The target was a histidine kinase from Hyphomicrobiales, with this sequence: MGAHQVPSLIGTSEKVVDGQTVYPPKLLDLVHLSCQTFGDPELERDVLLLFLDQVESTGRALRATTSAVERGRLYHLVKGSARGVGAFQLAALAEDGEDDPQDDAHLAATLSAIEAVSSRVDELLAI

The starting binder was this nanobody, numbered sequentially along its chain: QVQLQESGGGLVQPGGSLRLSCAASGTLSSFRFMGWYRQAPGKERELVASIFGNGYTKYAESVEGRFTISRDNVKNTLYLQMNSLKPEDTAMYYCRDIFDDSWGQGTQVTVSS

The predicted pose of the binder on its target:
Amino acid sequence: MGAHQVPSLIGTSEKVVDGQTVYPPKLLDLVHLSCQTFGDPELERDVLLLFLDQVESTGRALRATTSAVERGRLYHLVKGSARGVGAFQLAALAEDGEDDPQDDAHLAATLSAIEAVSSRVDELLAI
Amino acid sequence: QVQLQESGGGLVQPGGSLRLSCAASGTLSSFRFMGWYRQAPGKERELVASIFGNGYTKYAESVEGRFTISRDNVKNTLYLQMNSLKPEDTAMYYCRDIFDDSWGQGTQVTVSS
């Protein structure tokens, strides 16, 4: 018995595993984002656009560097940006990378998560 | 990494005013959702006021009309002007870039009758 995606009405996907409904881990916690922006859709959009610009720039820098010191700095930037918008899984991966910057597996995981969160943000912004 | 240092807190009577300052170690113009947060004893931290790089400002309902956030890009300083202070405004106040993962020491505001 495996997981499969069940369509939902409001931007979330459901999976059923072992006969139980399981919601996939949130790429972006919209309740958190709403709290940070006072529930204002225009502010939410502005924050998401700023996040997208910063996280994509930081991801490019992460790909370009081999310095453990610079990786640590860039992981710290990703962690903060991700926590700010509610991308808590990305923040956790960036924290793991910050704690062990020489581990290329952390780098690959963080870069993959940046792409996933960026794609989710693109969907929310209809771009 | 930008480091932020809060100042300007103090003891003030109800109805009084204070201006909080947040000095940045780097350029604030690069730009960002900046905010003032506060934490009262026994409560969670809350966002009180925010300012975007485009100049947009937003306030928590409890301080709307009484508090004003602003910034001075020449001085690299974020401000919170607090007017008509109430005892319930008593808290430790922190400035922060929403995208940073660190908190400073903050500055204490105490409003007592």
């Amino acid at each position: 018995m495996g997981a499969h995606q069940v369509p939902s009405l409001i931007g979330t996907s459901e999976k059923v595993v072992d006969g139980q409904t399981v919601y996939p881990p949130k790429l972006l916690d919209l309740v958190h984002l709403s709290c940070q922006t006072f529930g204002d859709p225009e502010l939410e959009r502005d924050v998401l656009l700023l996040f997208l610009d910063q996280v994509e720039s930081t991801g490019r820098a992460l790909r370009a560097t081999t310095s453990a010191v610079e990786r640590g700095r860039l992981y710290h930037l990703v962690k903060g940006s991700a926590r700010g918008v509610g991308a808590f899984q990305l923040a956790a991966l960036a924290e793991d990378g910050e704690d062990d910057p020489q581990d290329d597996a952390h780098l690959a995981a963080t870069l993959s998560a940046i792409e996933a969160v960026s794609s989710r943000v693109d969907e929310l912004l209809a771009i | 990494q930008v480091q932020l240092q809060e100042s300007g807190g103090g003891l003030v009577q109800p109805g009084g005013s204070l201006r909080l300052s947040c000095a940045a170690s780097g350029t604030l113009s690069s730009f960002r959702f900046m905010g003032w947060y506060r934490q009262a004893p026994g409560k969670e931290r809350e966002l009180v006021a925010s300012i975007f790089g485009n100049g947009y400002t937003k306030y928590a309902e409890s301080v709307e009309g009484r508090f004003t956030i602003s910034r001075d890009n020449v001085k690299n300083t974020l401000y919170l002007q607090m007017n008509s202070l109430k005892p319930e405004d008593t808290a430790m106040y922190y400035c922060r870039d929403i995208f940073d993962d660190s908190w400073g020491q903050g500055t204490q505001v105490t409003v007592s009758s």

Every structure and binding outcome here was predicted by computation rather than measured.

The first candidate carried F31I in the binder's CDR1 and ranked about level with the starting design. Neither side chain kept up any contact with the target, although binder Y56 newly rested against target L43. The starting design remained the template, the best so far and the base for further changes.

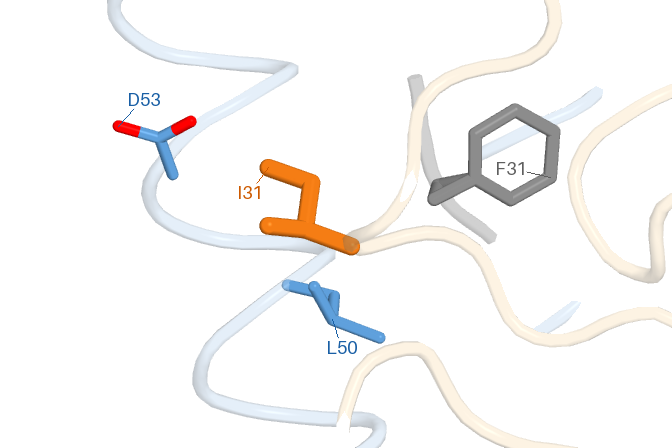
F31I near target L50 and D53, with the old side chain gray, the new one orange and target residues blue. The close-ups each come from a single predicted structure, whose polar contacts are dashed; a bond that most other predictions lack is treated as absent in the text.

Next came R32M in CDR1 with F52Q in CDR2, a pair predicted to be harmless but not adopted. Binder R32 had grazed target L50 and Q54, whereas methionine made no lasting contact. Binder F52 had lain against target L43, D46, V47 and L50; glutamine kept the first two and hydrogen-bonded to D46, suggesting the ring was dispensable.

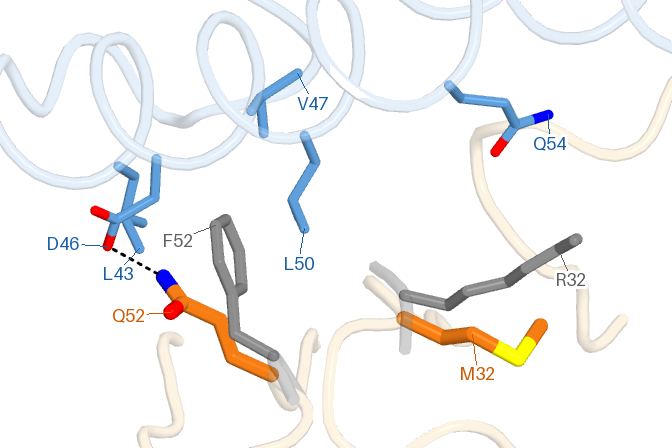
F52Q and R32M with target L43, D46, V47, L50 and Q54.

R32K ranked higher and became the template. Lysine preserved the positive charge and only brushed target L50, where arginine had brushed both L50 and Q54. Such faint contacts did not explain the gain.

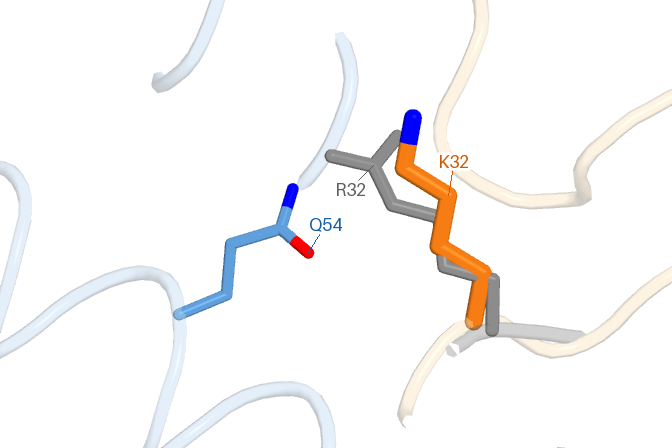
R32K beside target Q54.

In CDR3, D100G was predicted to be harmful. The aspartate had no consistent partner on the target, yet the candidate could not be placed reliably. Glycine may have loosened the loop holding its neighbours, binder F99 and D101, against the target.

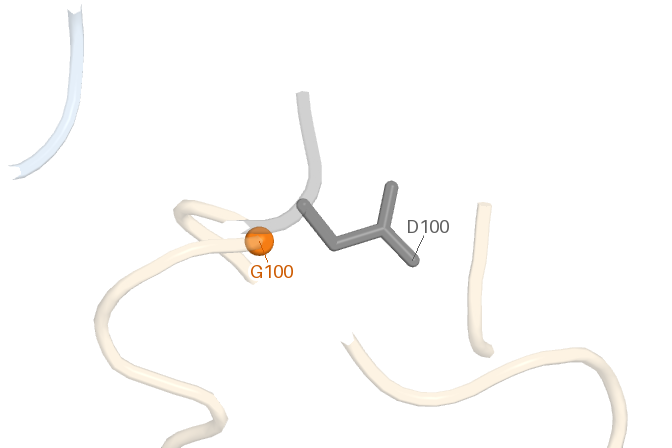
D100G, with no target residue near enough to draw.

Combining F33Y in CDR1 with F99Y in CDR3 gave a candidate that ranked far lower. Binder F33 had leaned on target L43 and V47, while F99 had nestled among the target's helical residues V47, L50, F51, S81 and V85. With both hydroxyls added, no convincing arrangement emerged, and this candidate alone could not assign the blame.

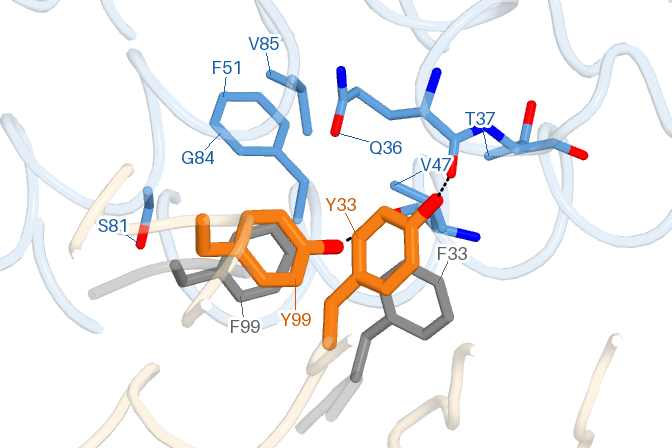
F99Y and F33Y with target Q36, T37, V47, F51, S81, G84 and V85.

F99Q was predicted to be very harmful. An amide replaced the ring that had occupied that largely hydrophobic patch, and the binder's position became uncertain. Burying a polar group there probably cost water contacts without enough in return.

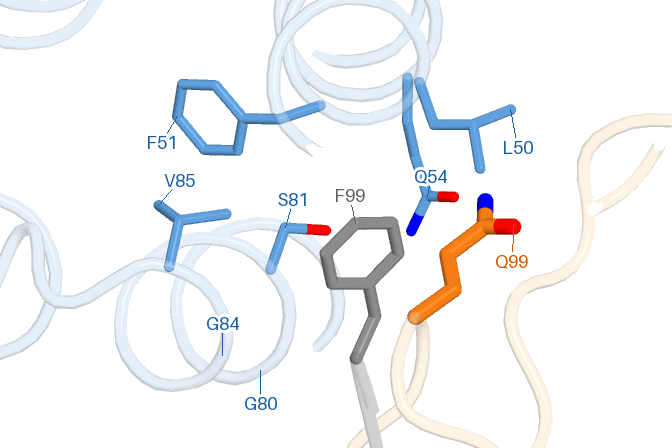
F99Q laid onto the template's pose, with target L50, F51, Q54, S81 and V85 among its neighbours.

With F99S, the candidate again ranked far below the template. No dependable complex was modelled, but serine, small and polar, presumably could not span the surface from target V47 to V85 as phenylalanine had.

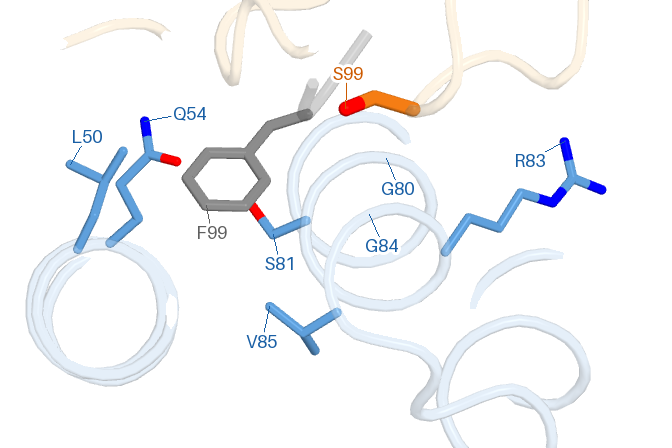
F99S near target L50, Q54, S81, G84 and V85.

F52K together with the CDR3 change D101E ranked lower. Lysine exchanged the ring's contacts with target L43, D46 and L50 for a salt bridge to D46. Glutamate paired with target K79 as well as aspartate's partner R83, while binder I98 lost touch with target G84. Extra salt bridges evidently did not guarantee a better design.

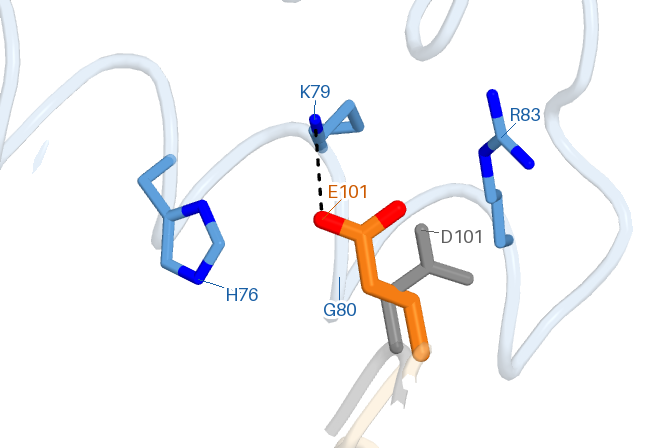
D101E from the paired change, with target H76, K79, G80 and R83.

On its own, D101E was also predicted to be harmful. Aspartate had formed a salt bridge with target R83; glutamate, equally charged but a carbon longer, left the docking unresolved. The extra length may have fitted poorly, so F52K need not have caused the previous loss.

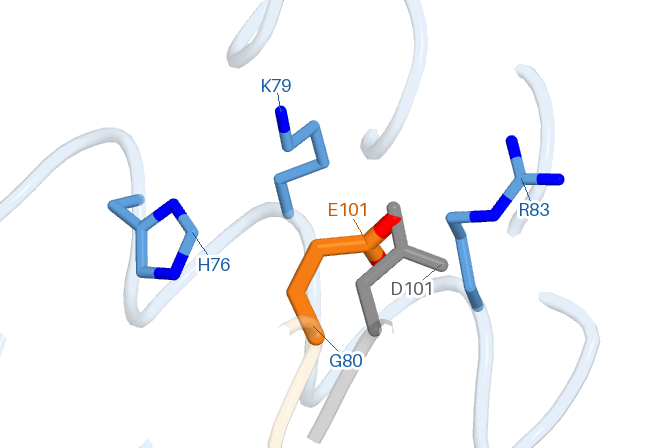
D101E alone, with target H76, K79, G80 and R83.

Tested singly, F99Y ranked far lower. The well-defined fit against target V47, L50, F51, S81 and V85 gave way to an uncertain placement, suggesting little tolerance for even an added hydroxyl. This change was sufficient to account for the earlier double-tyrosine result.

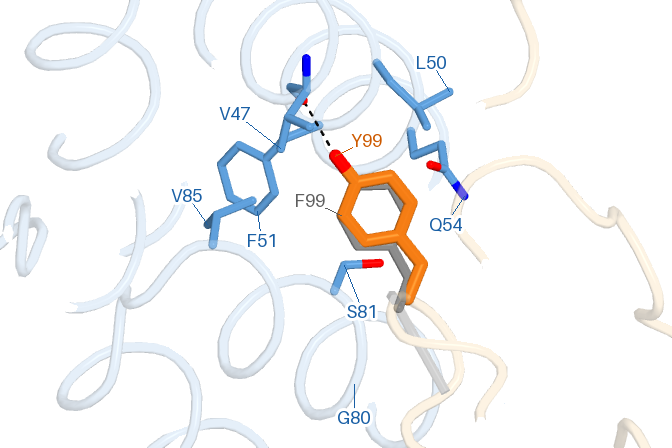
F99Y among target V47, L50, F51, S81 and V85.

Back in CDR1, K32F was predicted to be harmful. Lysine had only skimmed target L50, and although a ring might seem a natural partner for leucine, the model offered no trustworthy complex. The contacts left the reason open.

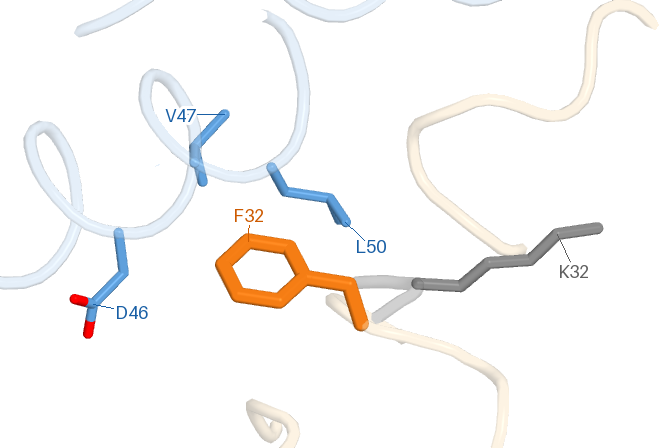
K32F near target D46, V47 and L50.

F52N ranked far higher and joined K32 in the template. Phenylalanine had pressed against target L43, D46 and L50, whereas asparagine only just reached L43 and D46, and binder F99 gained contact with target G84. Perhaps a short, neutral, polar residue suited the acidic neighbour and let the binder settle better elsewhere, something the longer glutamine and lysine might not have allowed.

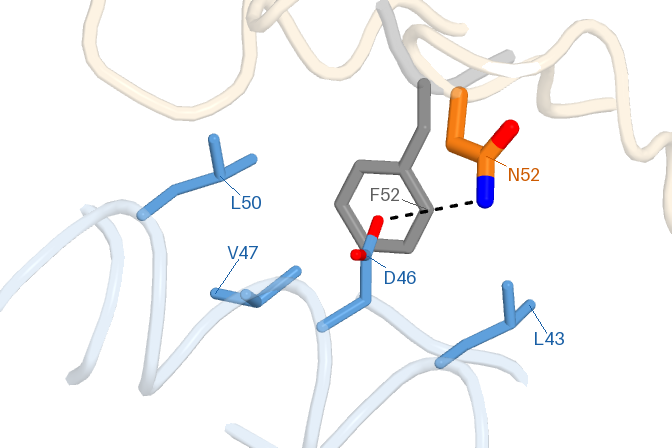
F52N with target L43, D46, V47 and L50.

Y59M in CDR2 plus I98V in CDR3 was predicted to be harmless, and the template stayed unchanged. Either residue at binder position 59 scarcely met target F38. The shorter valine kept isoleucine's contact with target V47 but lost G84, while binder Y56 gained contact with target D40.

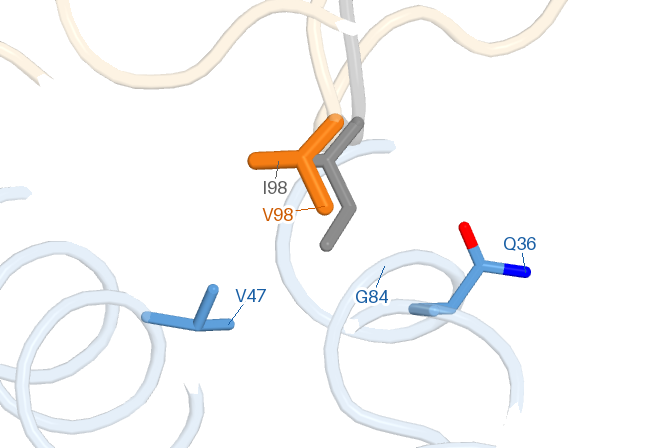
I98V with target Q36, V47 and G84.

The F99H candidate ranked far lower. Phenylalanine had been touching target V47, L50, F51, S81, G84 and V85, but histidine yielded no reliable binding geometry. A flat ring was apparently insufficient when it was smaller and more polar.

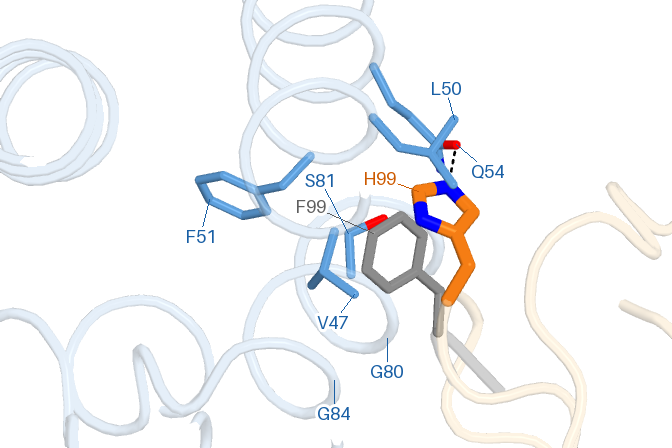
F99H among target V47, L50, F51, S81 and G84.

F33Y, this time alone, was predicted to be helpful and was carried forward. The ring stayed against target L43 and V47, and tyrosine added a hydrogen bond to the backbone of target Q36. The hydroxyl that had been so costly at binder position 99 probably helped here because it found a partner without displacing the ring.

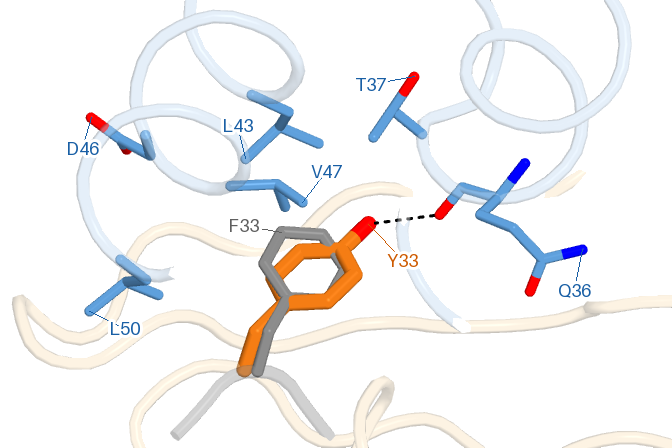
F33Y with target Q36, T37, L43, D46, V47 and L50.

F99A was predicted to be very harmful. A methyl group replaced the ring that had rested on target L50, F51, S81 and V85, and the binder could no longer be positioned with confidence. Gains elsewhere had seemingly not made this anchor expendable.

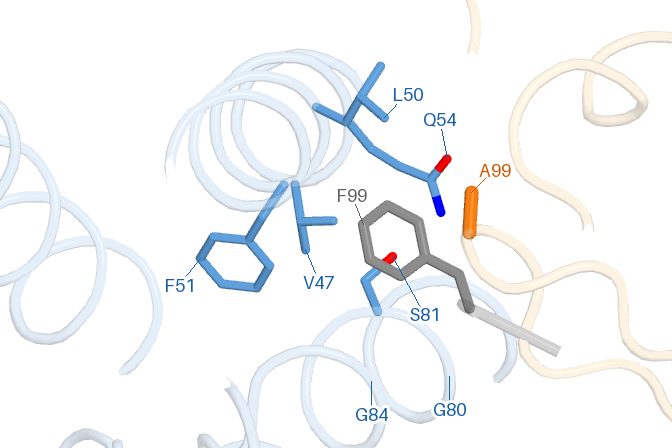
F99A laid onto the template's pose, near target V47, L50, F51, S81 and G84.

K32R with D101N ranked higher, and both entered the template. The restored arginine lay against target L50, as lysine had by then. Binder D101 had touched target H76 and K79 and formed salt bridges with K79 and R83. Asparagine gave up those bridges, stayed against H76, and hydrogen-bonded to its side chain and to the backbones of target H76 and G80. Those bonds offered a plausible explanation, but neither change was tested alone on this template.

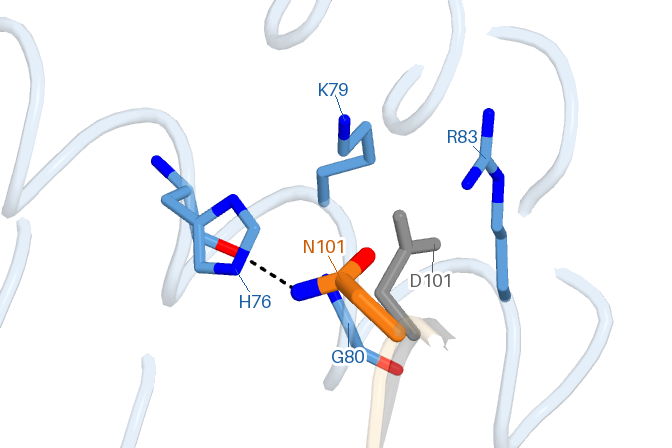
D101N with target H76, K79, G80 and R83.

Y33T paired with the CDR2 change Y56R ranked far lower, and the binder docked differently. Binder Y33 had bonded to the backbone of target Q36 and covered L43 and V47; threonine instead met target L50 and hydrogen-bonded to Q54. Binder Y56 had bonded to target D40 and leaned on L43, but arginine found no stable partner. Either lost tyrosine, or both, could have caused the shift.

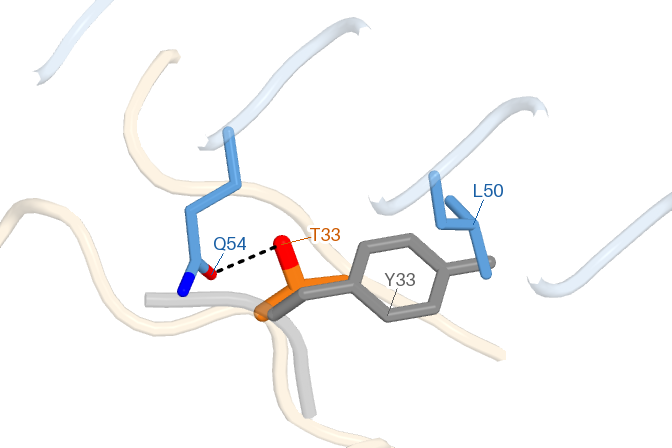
Y33T with target L50 and Q54, the template laid onto the candidate's pose.

The best design overall carried F33Y, F52N and D101N, with position 32 back at arginine. It ranked far higher than the start, and its interface was confidently predicted.

Its sequence was: QVQLQESGGGLVQPGGSLRLSCAASGTLSSFRYMGWYRQAPGKERELVASINGNGYTKYAESVEGRFTISRDNVKNTLYLQMNSLKPEDTAMYYCRDIFDNSWGQGTQVTVSS

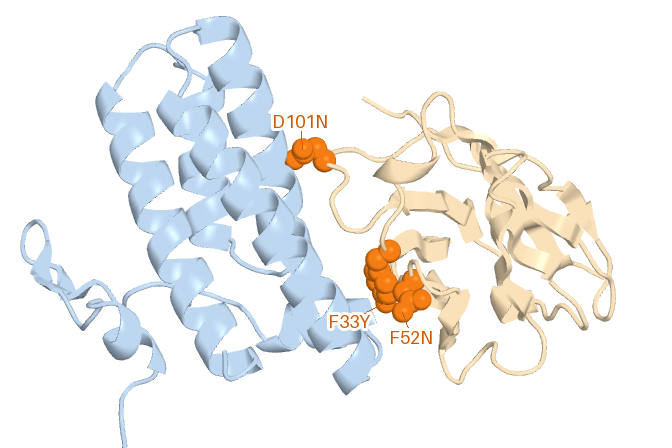
The final complex, with the target pale blue, the binder pale orange and side chains differing from the start as orange spheres.

So what did this target want from a binder? Above all, the predictions favored phenylalanine at binder position 99, against target L50, F51 and S81. They also favored tyrosine at 33, covering target L43 and V47 while bonding to the Q36 backbone, and a compact asparagine at 52. At 101, the best design used asparagine to reach target H76 and G80, though its benefit appeared only alongside R32.

Around that core, binder Y56 and K58 supplied a hydrogen bond and a salt bridge to target D40. Framework residues Y37 and L47 met target Q36, with L47 also against F38, and binder I98 laid a hydrophobic side chain against target Q36, V47 and G84.

The predictions argued against smaller, polar or hydroxyl-bearing replacements at binder position 99, glycine at 100, glutamate at 101, phenylalanine at 32, and trading the tyrosines at 33 and 56 together for threonine and arginine. Overall, they favored an intact hydrophobic anchor surrounded by well-placed hydrogen bonds.